The binder in this story covers a patch of short helices and loops on an NTP transferase domain-containing protein from an Acidimicrobiia bacterium. The surface mixes acidic side chains, a stretch of small residues where a helix ends, and a cluster of nonpolar ones.

Target sequence: MTAALIIDFDQSPEVSDLLSSAVDDAKAAGLSPIIVVGADGPVGDSVWLLEDESSGGEPLSALQAALDLLDRERAADDVVVIDAAHGADPEHIAALIELSAGSPVVVTKYRYARALPVLLDSAVWSAVMALEDSALFGWIDSHPNVVGEEWVASAPRDTPAL

Starting design, a 69-residue minibinder: HNLTPEELRAALREEVRAEFRRRMKPITREFFRIYMARGDTASPELQAWVARERAPVPRDHRAAMRRVN

Structure prediction before any mutation:
Amino acid sequence: MTAALIIDFDQSPEVSDLLSSAVDDAKAAGLSPIIVVGADGPVGDSVWLLEDESSGGEPLSALQAALDLLDRERAADDVVVIDAAHGADPEHIAALIELSAGSPVVVTKYRYARALPVLLDSAVWSAVMALEDSALFGWIDSHPNVVGEEWVASAPRDTPAL
Amino acid sequence: HNLTPEELRAALREEVRAEFRRRMKPITREFFRIYMARGDTASPELQAWVARERAPVPRDHRAAMRRVN
């Protein structure tokens, strides 16, 4: 089971429409459960709303809370982290999952930048949950032996504060 | 509409490849769970060993796996 975690990094008023589209992308890619961070996410079958329980809405904290939830519930064996503002092409998600057979971390790459979506296998969840401040991509850069890269042709947004 | 024989063979090859990856993923997961749990993942000797053990996997491994079936 590969879950989706959809995070709104920009807290844009327009994100509610983009969030619905990101959820549809995750469904089309066959991801389950789909975790949406925030109070106003869409609901539906296999969609879980994760409230940011007064931790200040920090994106890395939201990721860590979602990993803890998935682990406690034994709901998935890996997770694809998706930026709500951009969603993700279902074929690209499928390529991340394919590469995850050999790499417990699979990042999206455009030219010289790492970006979302990122796949995190349960093998690295404890290490990710131990991170502080926006350290995820720095941690990825320091652990090349666990990381696979899947390239995209279209420019992603700036690297989010993870 | 029916697939041509070539299209059917291509679809079967892709199914075999996908099944092999599904069976490999839990093995890879357990390997990296142990690797991460050692805590000394920065050791040059351990990193060199992991890099060497992973090096043949992406392309050549997939091709060899396809032929096994």
């Amino acid at each position: 089971m590969t879950a989706a975690l959809i995070i709104d990094f920009d807290q844009s008023p327009e994100v509610s429409d983009l969030l619905s589209s990101a959820v549809d992308d995750a469904k089309a890619a066959g991801l389950s459960p789909i975790i949406v961070v925030g109070a106003d996410g869409p609901v539906g079958d296999s969609v879980w709303l994760l409230e940011d329980e007064s931790s200040g809405g920090e994106p890395l904290s939201a990721l860590q809370a979602a990993l803890d939830l998935l682990d406690r519930e034994r709901a998935a064996d890996d997770v694809v982290v998706i930026d709500a503002a951009h969603g993700a092409d279902p074929e690209h998600i499928a390529a991340l999952i394919e590469l995850s057979a050999g790499s417990p971390v699979v990042v999206t790459k455009y030219r010289y930048a790492r970006a979302l979506p990122v796949l995190l296998d349960s093998a690295v969840w404890s290490a990710v949950m131990a991170l502080e401040d926006s350290a995820l991509f720095g941690w990825i850069d320091s652990h090349p032996n666990v990381v696979g890269e899947e390239w995209v042709a279209s420019a992603p947004r700036d690297t989010p504060a993870l | 509409h029916n697939l041509t024989p070539e299209e059917l063979r291509a679809a079967l090859r892709e199914e075999v490849r996908a099944e092999f990856r599904r069976r490999m993923k839990p093995i890879t997961r357990e390997f990296f769970r142990i690797y991460m749990a050692r805590g000394d993942t920065a050791s040059p000797e351990l990193q060199a060993w992991v890099a060497r053990e992973r090096a043949p996997v992406p392309r050549d491994h997939r091709a060899a796996m396809r032929r096994v079936n």

At the start, the binder's first helix lays R21, K25, T28, R29, F32, Y35 and M36 along this surface, while its second helix adds V50 and R54. Every residue numbered above 69 belongs to the target.

A script chooses the edits, and each variant is built on the running best, initially the starting design. All structures and binding outcomes here are computer predictions, not measurements.

## Variant 1: R54E

Q: Does R54E leave the target bound more firmly, in the prediction, than the running best does?

A: No, about as firmly. On the second helix, R54 hydrogen-bonds to the backbone of target G102 and N145 and rests against N145. Glutamate cannot donate those bonds and finds no lasting partner, while binder V50 also loses touch with N145. These contacts appear dispensable. The starting design stays.

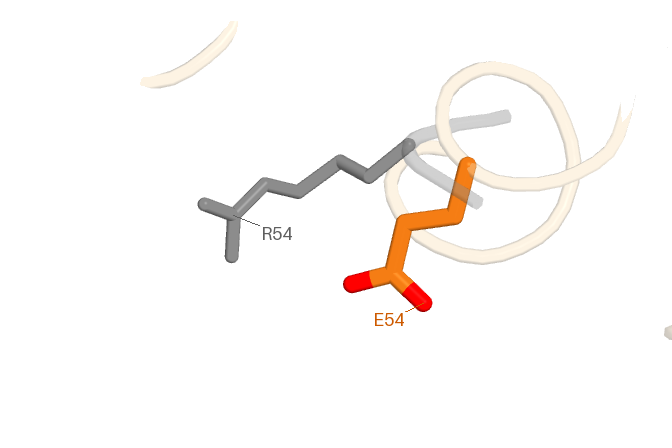
R54E, with the old binder laid onto the new pose: the old side chain is gray, the new one orange, and target residues, blue in other close-ups, are too distant to draw. Only one of the repeated predictions is pictured each time, with dashes for its possible hydrogen bonds; the description keeps to bonds found in a majority of the models.

## Variant 2: T28G

Q: Is predicted binding preserved, improved, or reduced following T28G?

A: Reduced, and greatly. T28, on the first helix, hydrogen-bonds to the backbone of target A101 and nestles against A101 and G102. With glycine there, the binder can no longer be placed reliably on the target. Losing the side chain probably removes a close-fitting anchor, and the edit is dropped.

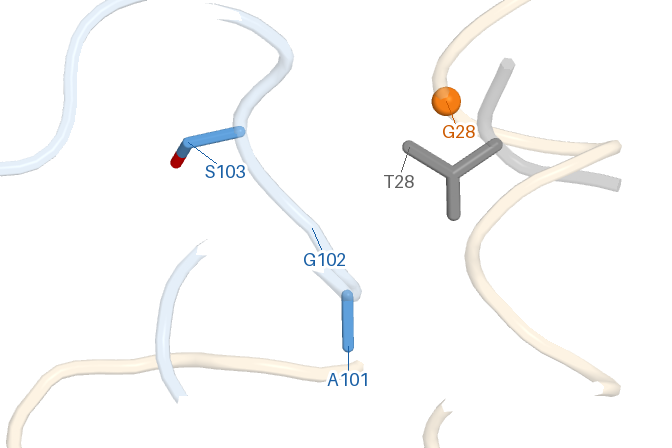
T28G beside target A101, G102 and S103.

## Variant 3: K25D and A51P

Q: Would you expect K25D with A51P to help this binder engage the target?

A: No, the pair should hinder engagement severely. Binder K25 forms a salt bridge with target D78 and a hydrogen bond to S100, whereas A51 only grazes N145. The variant has no trustworthy pose. Aspartate would put negative charge near D78, and proline could kink the second helix, so either edit might be responsible. Neither is kept.

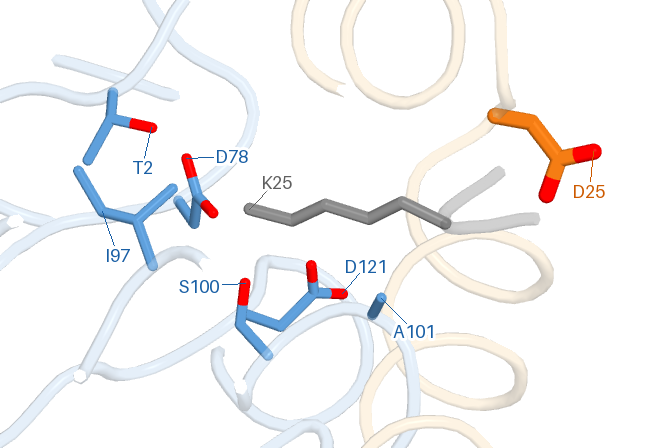
K25D, with the variant laid onto the earlier pose, near target D78, S100, A101 and D121.

## Variant 4: R21L and R62H

Q: Is the target predicted to be held more firmly with R21L and R62H?

A: No, the hold is about the same. Binder R21 lies against target E98 and A101 and forms a salt bridge with E98. Leucine keeps only the packing against E98, but binder R17, a helical turn away, takes up a salt bridge to that glutamate, which may compensate. Position 62 has no stable contact before or after. The running best is unchanged.

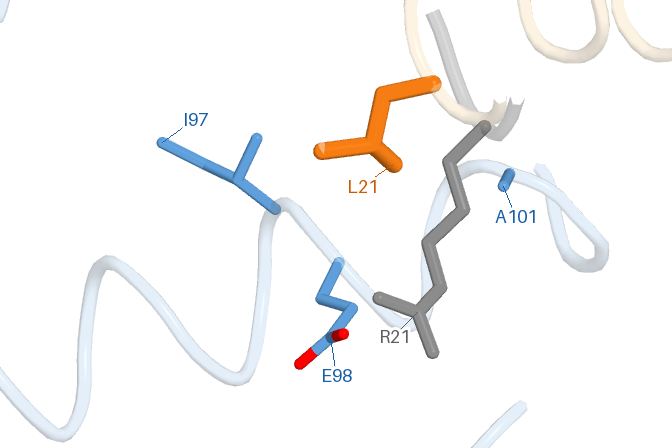
R21L beside target I97, E98 and A101.

## Variant 5: T28S

Q: Does T28S preserve, improve, or reduce modelled binding?

A: It reduces it sharply, and is discarded. Serine retains a hydroxyl that could in principle bond to the backbone of target A101, yet no convincing pose emerges. Threonine's extra methyl group therefore seems important, perhaps filling space against the target or holding the hydroxyl in position.

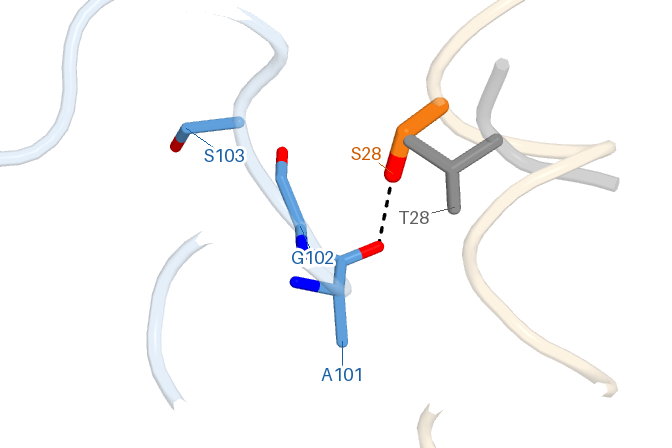
T28S next to target A101, G102 and S103.

## Variant 6: A51G

Q: Should we expect A51G to help the binder engage?

A: No, predicted engagement seems unaffected. Alanine and glycine both just brush target N145 from the second helix, and binder R54 picks up a contact with target V147. This peripheral methyl group apparently contributes little. The running best keeps A51.

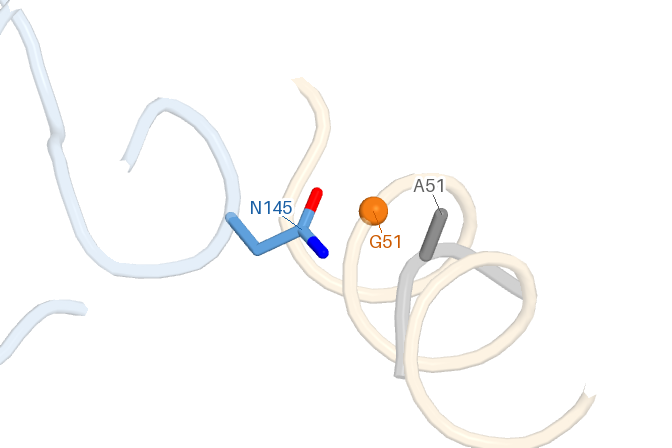
A51G near target N145.

## Variant 7: T28A and Y35R

Q: Do T28A and Y35R give a firmer predicted hold than the running best?

A: No, a far weaker one. Alanine lacks the hydroxyl with which T28 can bond to target A101, and arginine puts a charge where binder Y35 leans on the nonpolar target V146. No reliable pose remains to inspect. The earlier edits at position 28 make T28A a likely contributor, but the share of Y35R is unknown. Both are left behind.

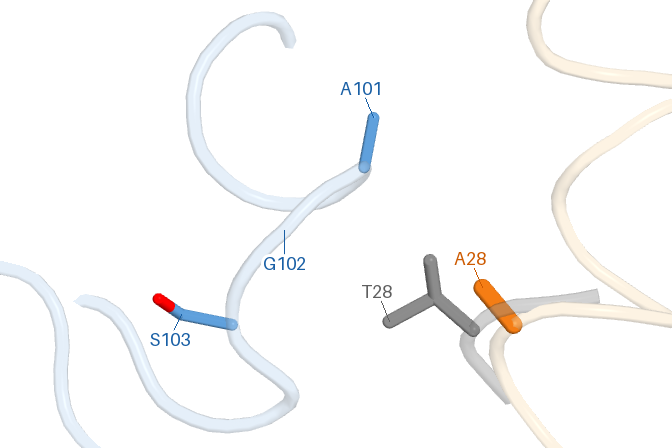
T28A with target A101, G102 and S103.

## Variant 8: E15A

Q: Is computed binding preserved, improved, or reduced following E15A?

A: Improved. Position 15, on the first helix, has no lasting contact with the target in either form, but the pose shifts. Binder R17 now meets target E98, F20 meets A101, and R21 reaches I97. Meanwhile, T28 gives up its packing against A101, and R29 loses its packing against D77 and its hydrogen bond to S122.

The effect looks indirect: alanine favors helices, and removing a negative charge may suit an acidic target patch. E15A joins the running best.

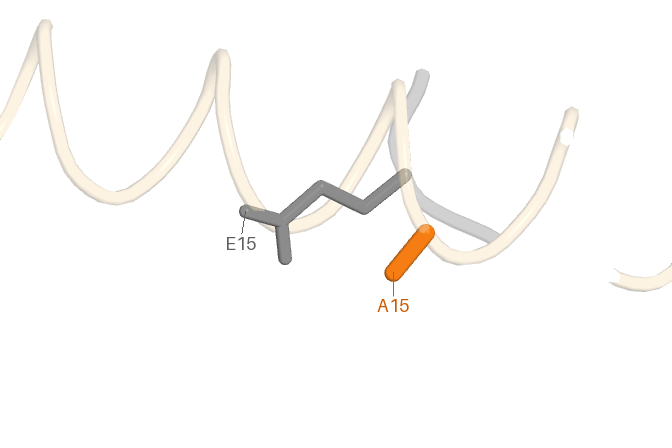
E15A, with no target residue near enough to draw.

## Variant 9: D40G and H61S

Q: Would you expect D40G with H61S to help engagement?

A: Yes, the pair should help a great deal. In the loop between the binder's helices, D40 has no stable target contact, and G40 only skims target H143. Nearby, binder A42 replaces T41 against target N145. Position 61, on the second helix, stays out of the interface.

Glycine may let the loop adopt a more comfortable shape, but these small contact changes hardly explain so large a gain, and neither edit is tested alone. Both are carried forward.

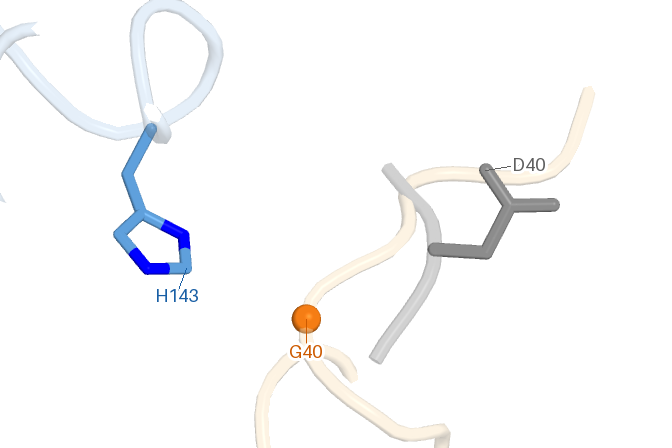
D40G near target H143, with the old binder laid onto the new pose.

## Variant 10: P58K

Q: Does P58K leave the target more firmly bound in the model?

A: Yes, more firmly. Neither proline nor lysine makes a steady contact from this spot in the second helix, so the interface offers no explanation. Proline lacks the backbone NH that helices use for hydrogen bonding, and replacing it may steady the binder's own fold. P58K enters the running best.

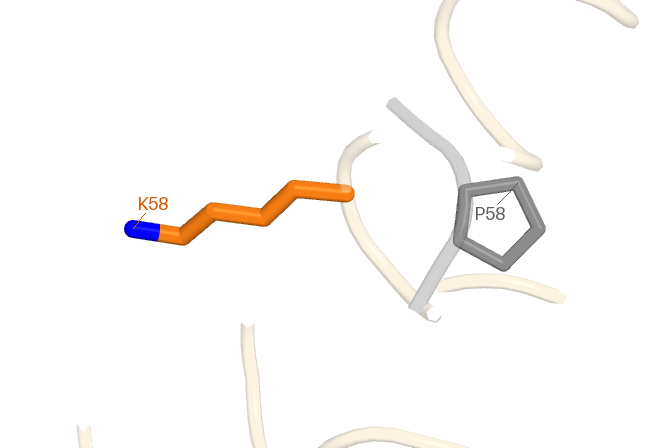
P58K, with no target residue close enough to appear.

## Variant 11: F32L

Q: Following F32L, is predicted binding preserved, improved, or reduced?

A: Preserved. Binder F32 sits in a nonpolar cluster formed by target P104, A123, V124, W139 and V146. Leucine reaches all of these except W139, and binder Y35 gains a contact with target N145. An aromatic ring seems optional if another greasy side chain fits. With no clear gain, F32 stays.

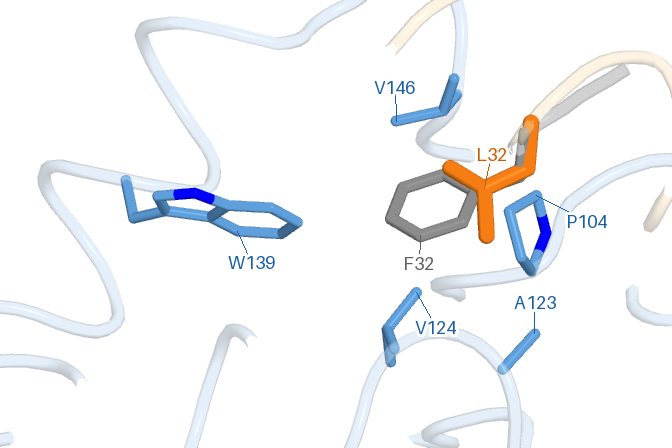
F32L among target P104, A123, V124, W139 and V146.

## Variant 12: K25R and Y35E

Q: Are K25R and Y35E expected to help the binder engage?

A: No, they should hinder it. In the running best, binder K25 forms salt bridges with target D78 and D121 and hydrogen-bonds to S100. Arginine keeps the bridges and touches D77, but loses S100. At binder position 35, glutamate retains tyrosine's hydrogen bond to target H143 and its packing against H143 and V146.

The cost could come from losing S100 or from placing a charge beside nonpolar V146. The variant cannot separate these, and both edits are dropped.

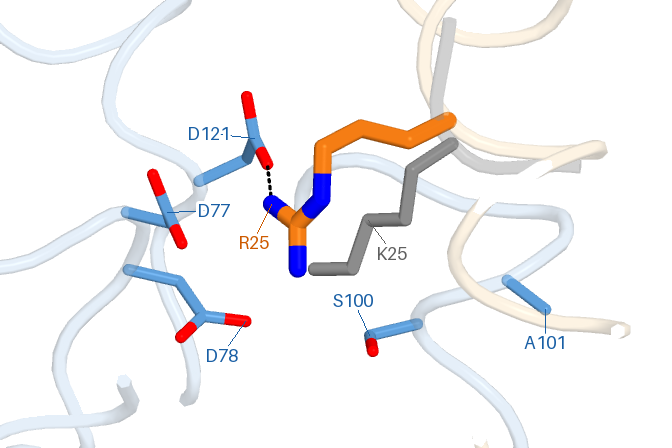
K25R among target D77, D78, S100, A101 and D121.

## Variant 13: R21K and M24W

Q: Do R21K and M24W tighten the modelled grip on the target?

A: No, they loosen it greatly. Lysine keeps R21's salt bridge to target E98 and its contact with A101, but no longer packs against I97 or E98. Tryptophan touches target A101, as methionine does. Binder K25 and T28 gain contact with A101, while R17 and F20 come away from the target.

The bulky ring may change how the first helix sits, though its effect cannot be separated from that of R21K. The running best stands.

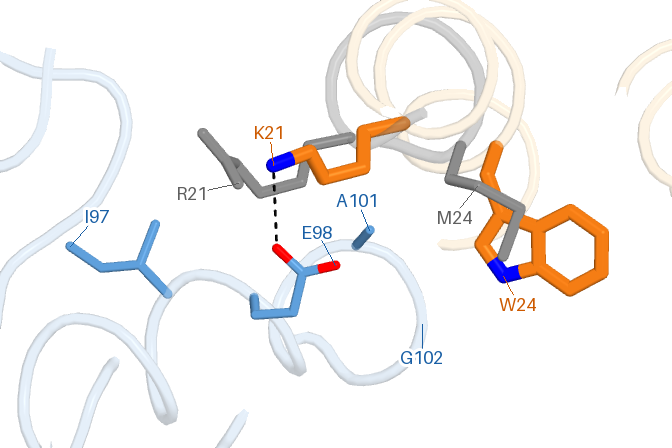
R21K and M24W beside target I97, E98, A101 and G102.

## Variant 14: Y35L

Q: Is modelled binding preserved, improved, or reduced by Y35L?

A: Reduced. Late in the first helix, Y35 hydrogen-bonds to target H143 and lies against H143 and V146. Leucine only just reaches N145 and V146. Binder F31 and A42 also lose contacts, although M36 gains one with H143. This site seems to reward reach and a polar tip, so tyrosine remains.

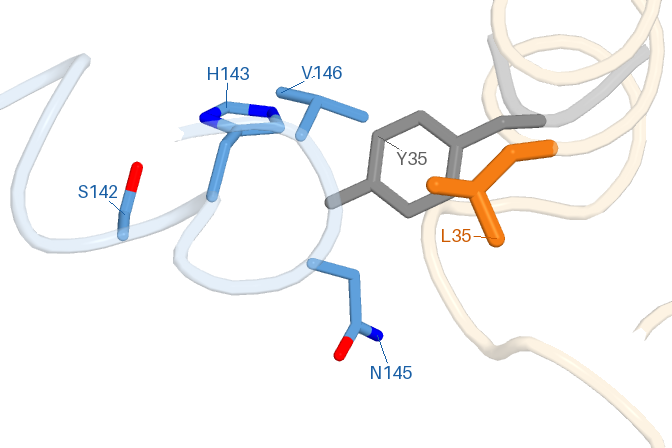
Y35L near target S142, H143, N145 and V146.

## Variant 15: R54F

Q: Would you expect R54F to help this binder engage the target?

A: No, engagement looks unaffected in the prediction. Binder R54 now offers just a hydrogen bond to the backbone of target G102, which phenylalanine trades for a glancing touch. As with R54E, a very different side chain makes little difference. The edit is not adopted.

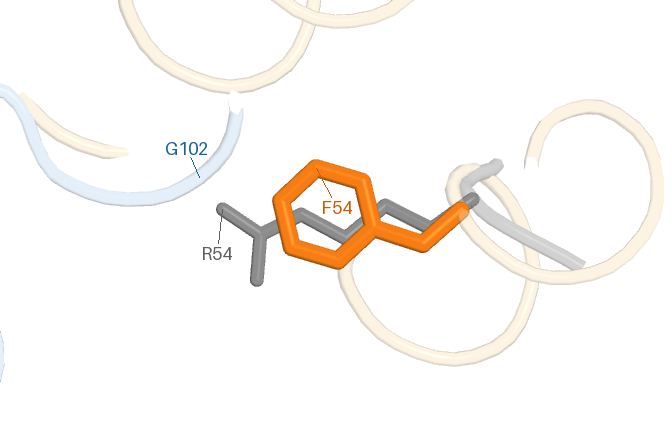
R54F near target G102.

## Variant 16: K25L

Q: Is the target predicted to be bound more firmly after K25L?

A: No, much less firmly. Leucine can make neither lysine's salt bridges to target D78 and D121 nor its hydrogen bond to S100, and the binder finds no dependable pose. This edit isolates position 25 and suggests that the acidic pair needs a positive partner there. K25 stays.

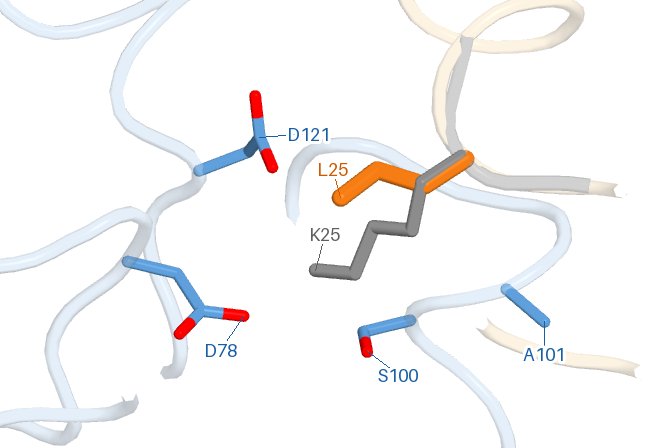
K25L, with the variant laid onto the earlier pose, near target D78, S100, A101 and D121.

## Variant 17: R17H and R21F

Q: Do R17H and R21F preserve, improve, or reduce computed binding?

A: They reduce it. Phenylalanine covers target I97, E98 and A101 as R21 does, but cannot form its salt bridge. Histidine loses R17's contact with E98, and binder K25 stops packing against target S100. With R21L earlier, R17 could step in. Here E98 is left without either arginine, a plausible reason for the decline. Neither edit is kept.

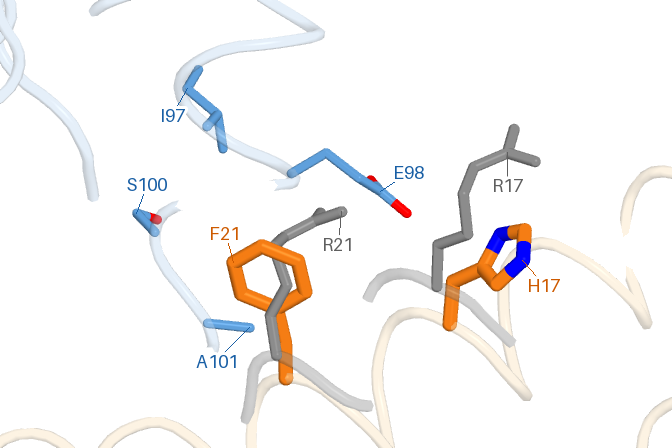
R21F and R17H beside target I97, E98, S100 and A101.

## Variant 18: F32I

Q: Should we expect F32I to help engagement?

A: No, it should hinder it badly. Isoleucine still touches target P104, V124 and V146, but misses A123 and W139. Binder M36 picks up W139, while T28 loses P104, R29 loses A123, and A42 loses N145. Since leucine is tolerated and is the same size, shape is the likely issue: isoleucine branches next to the backbone and may fit this cluster poorly. The edit is dropped.

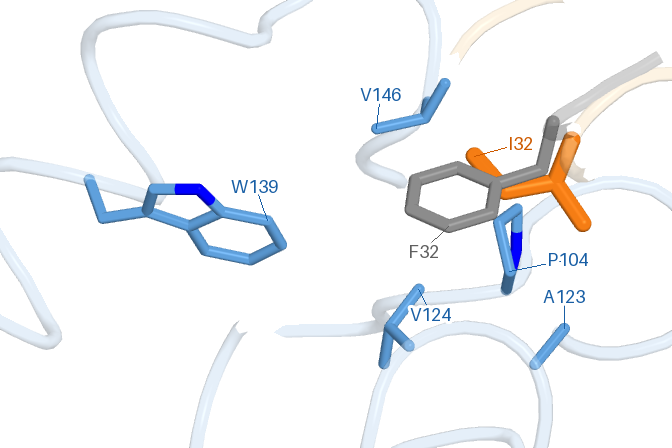
F32I among target P104, A123, V124, W139 and V146.

## What this target wants

The overall best is variant 10, which carries E15A, D40G, H61S and P58K and is predicted to bind far better than the start.

Final sequence: HNLTPEELRAALREAVRAEFRRRMKPITREFFRIYMARGGTASPELQAWVARERAPVKRDSRAAMRRVN

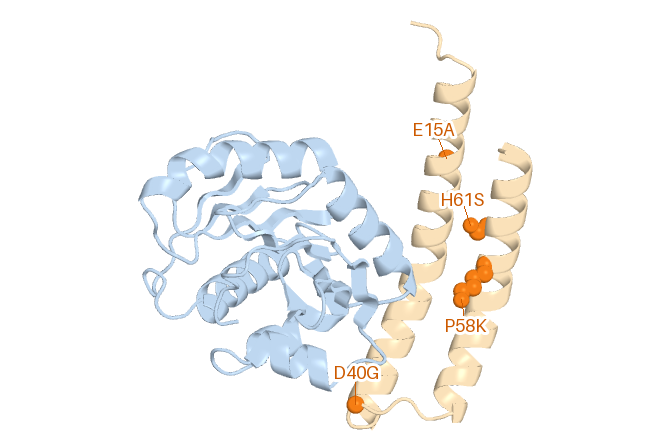
The final complex, with the target pale blue, the binder pale orange, and side chains that differ from the start as orange spheres.

The predictions favor an interface carried by the binder's first helix. Position 25 suits lysine, facing target D78, D121 and S100. Position 28 suits threonine, close against the backbone around target A101 and G102. Position 32 takes phenylalanine or leucine in the nonpolar cluster around target P104 and V124, and position 35 does best with tyrosine reaching target H143 and V146. An arginine at binder position 21 or 17, able to pair with target E98, also appears useful.

They disfavor shrinking T28, even to serine, removing the charge of K25, and placing isoleucine at 32 or leucine at 35. The pairs R21K with M24W, K25R with Y35E, and R17H with R21F are also best avoided. On the second helix, R54 is more forgiving.

All the predicted gains come from positions with little or no target contact, possibly through helix stability, loop shape or overall charge. The favored approach is to preserve the first helix's contact face and refine the scaffold that holds it in place.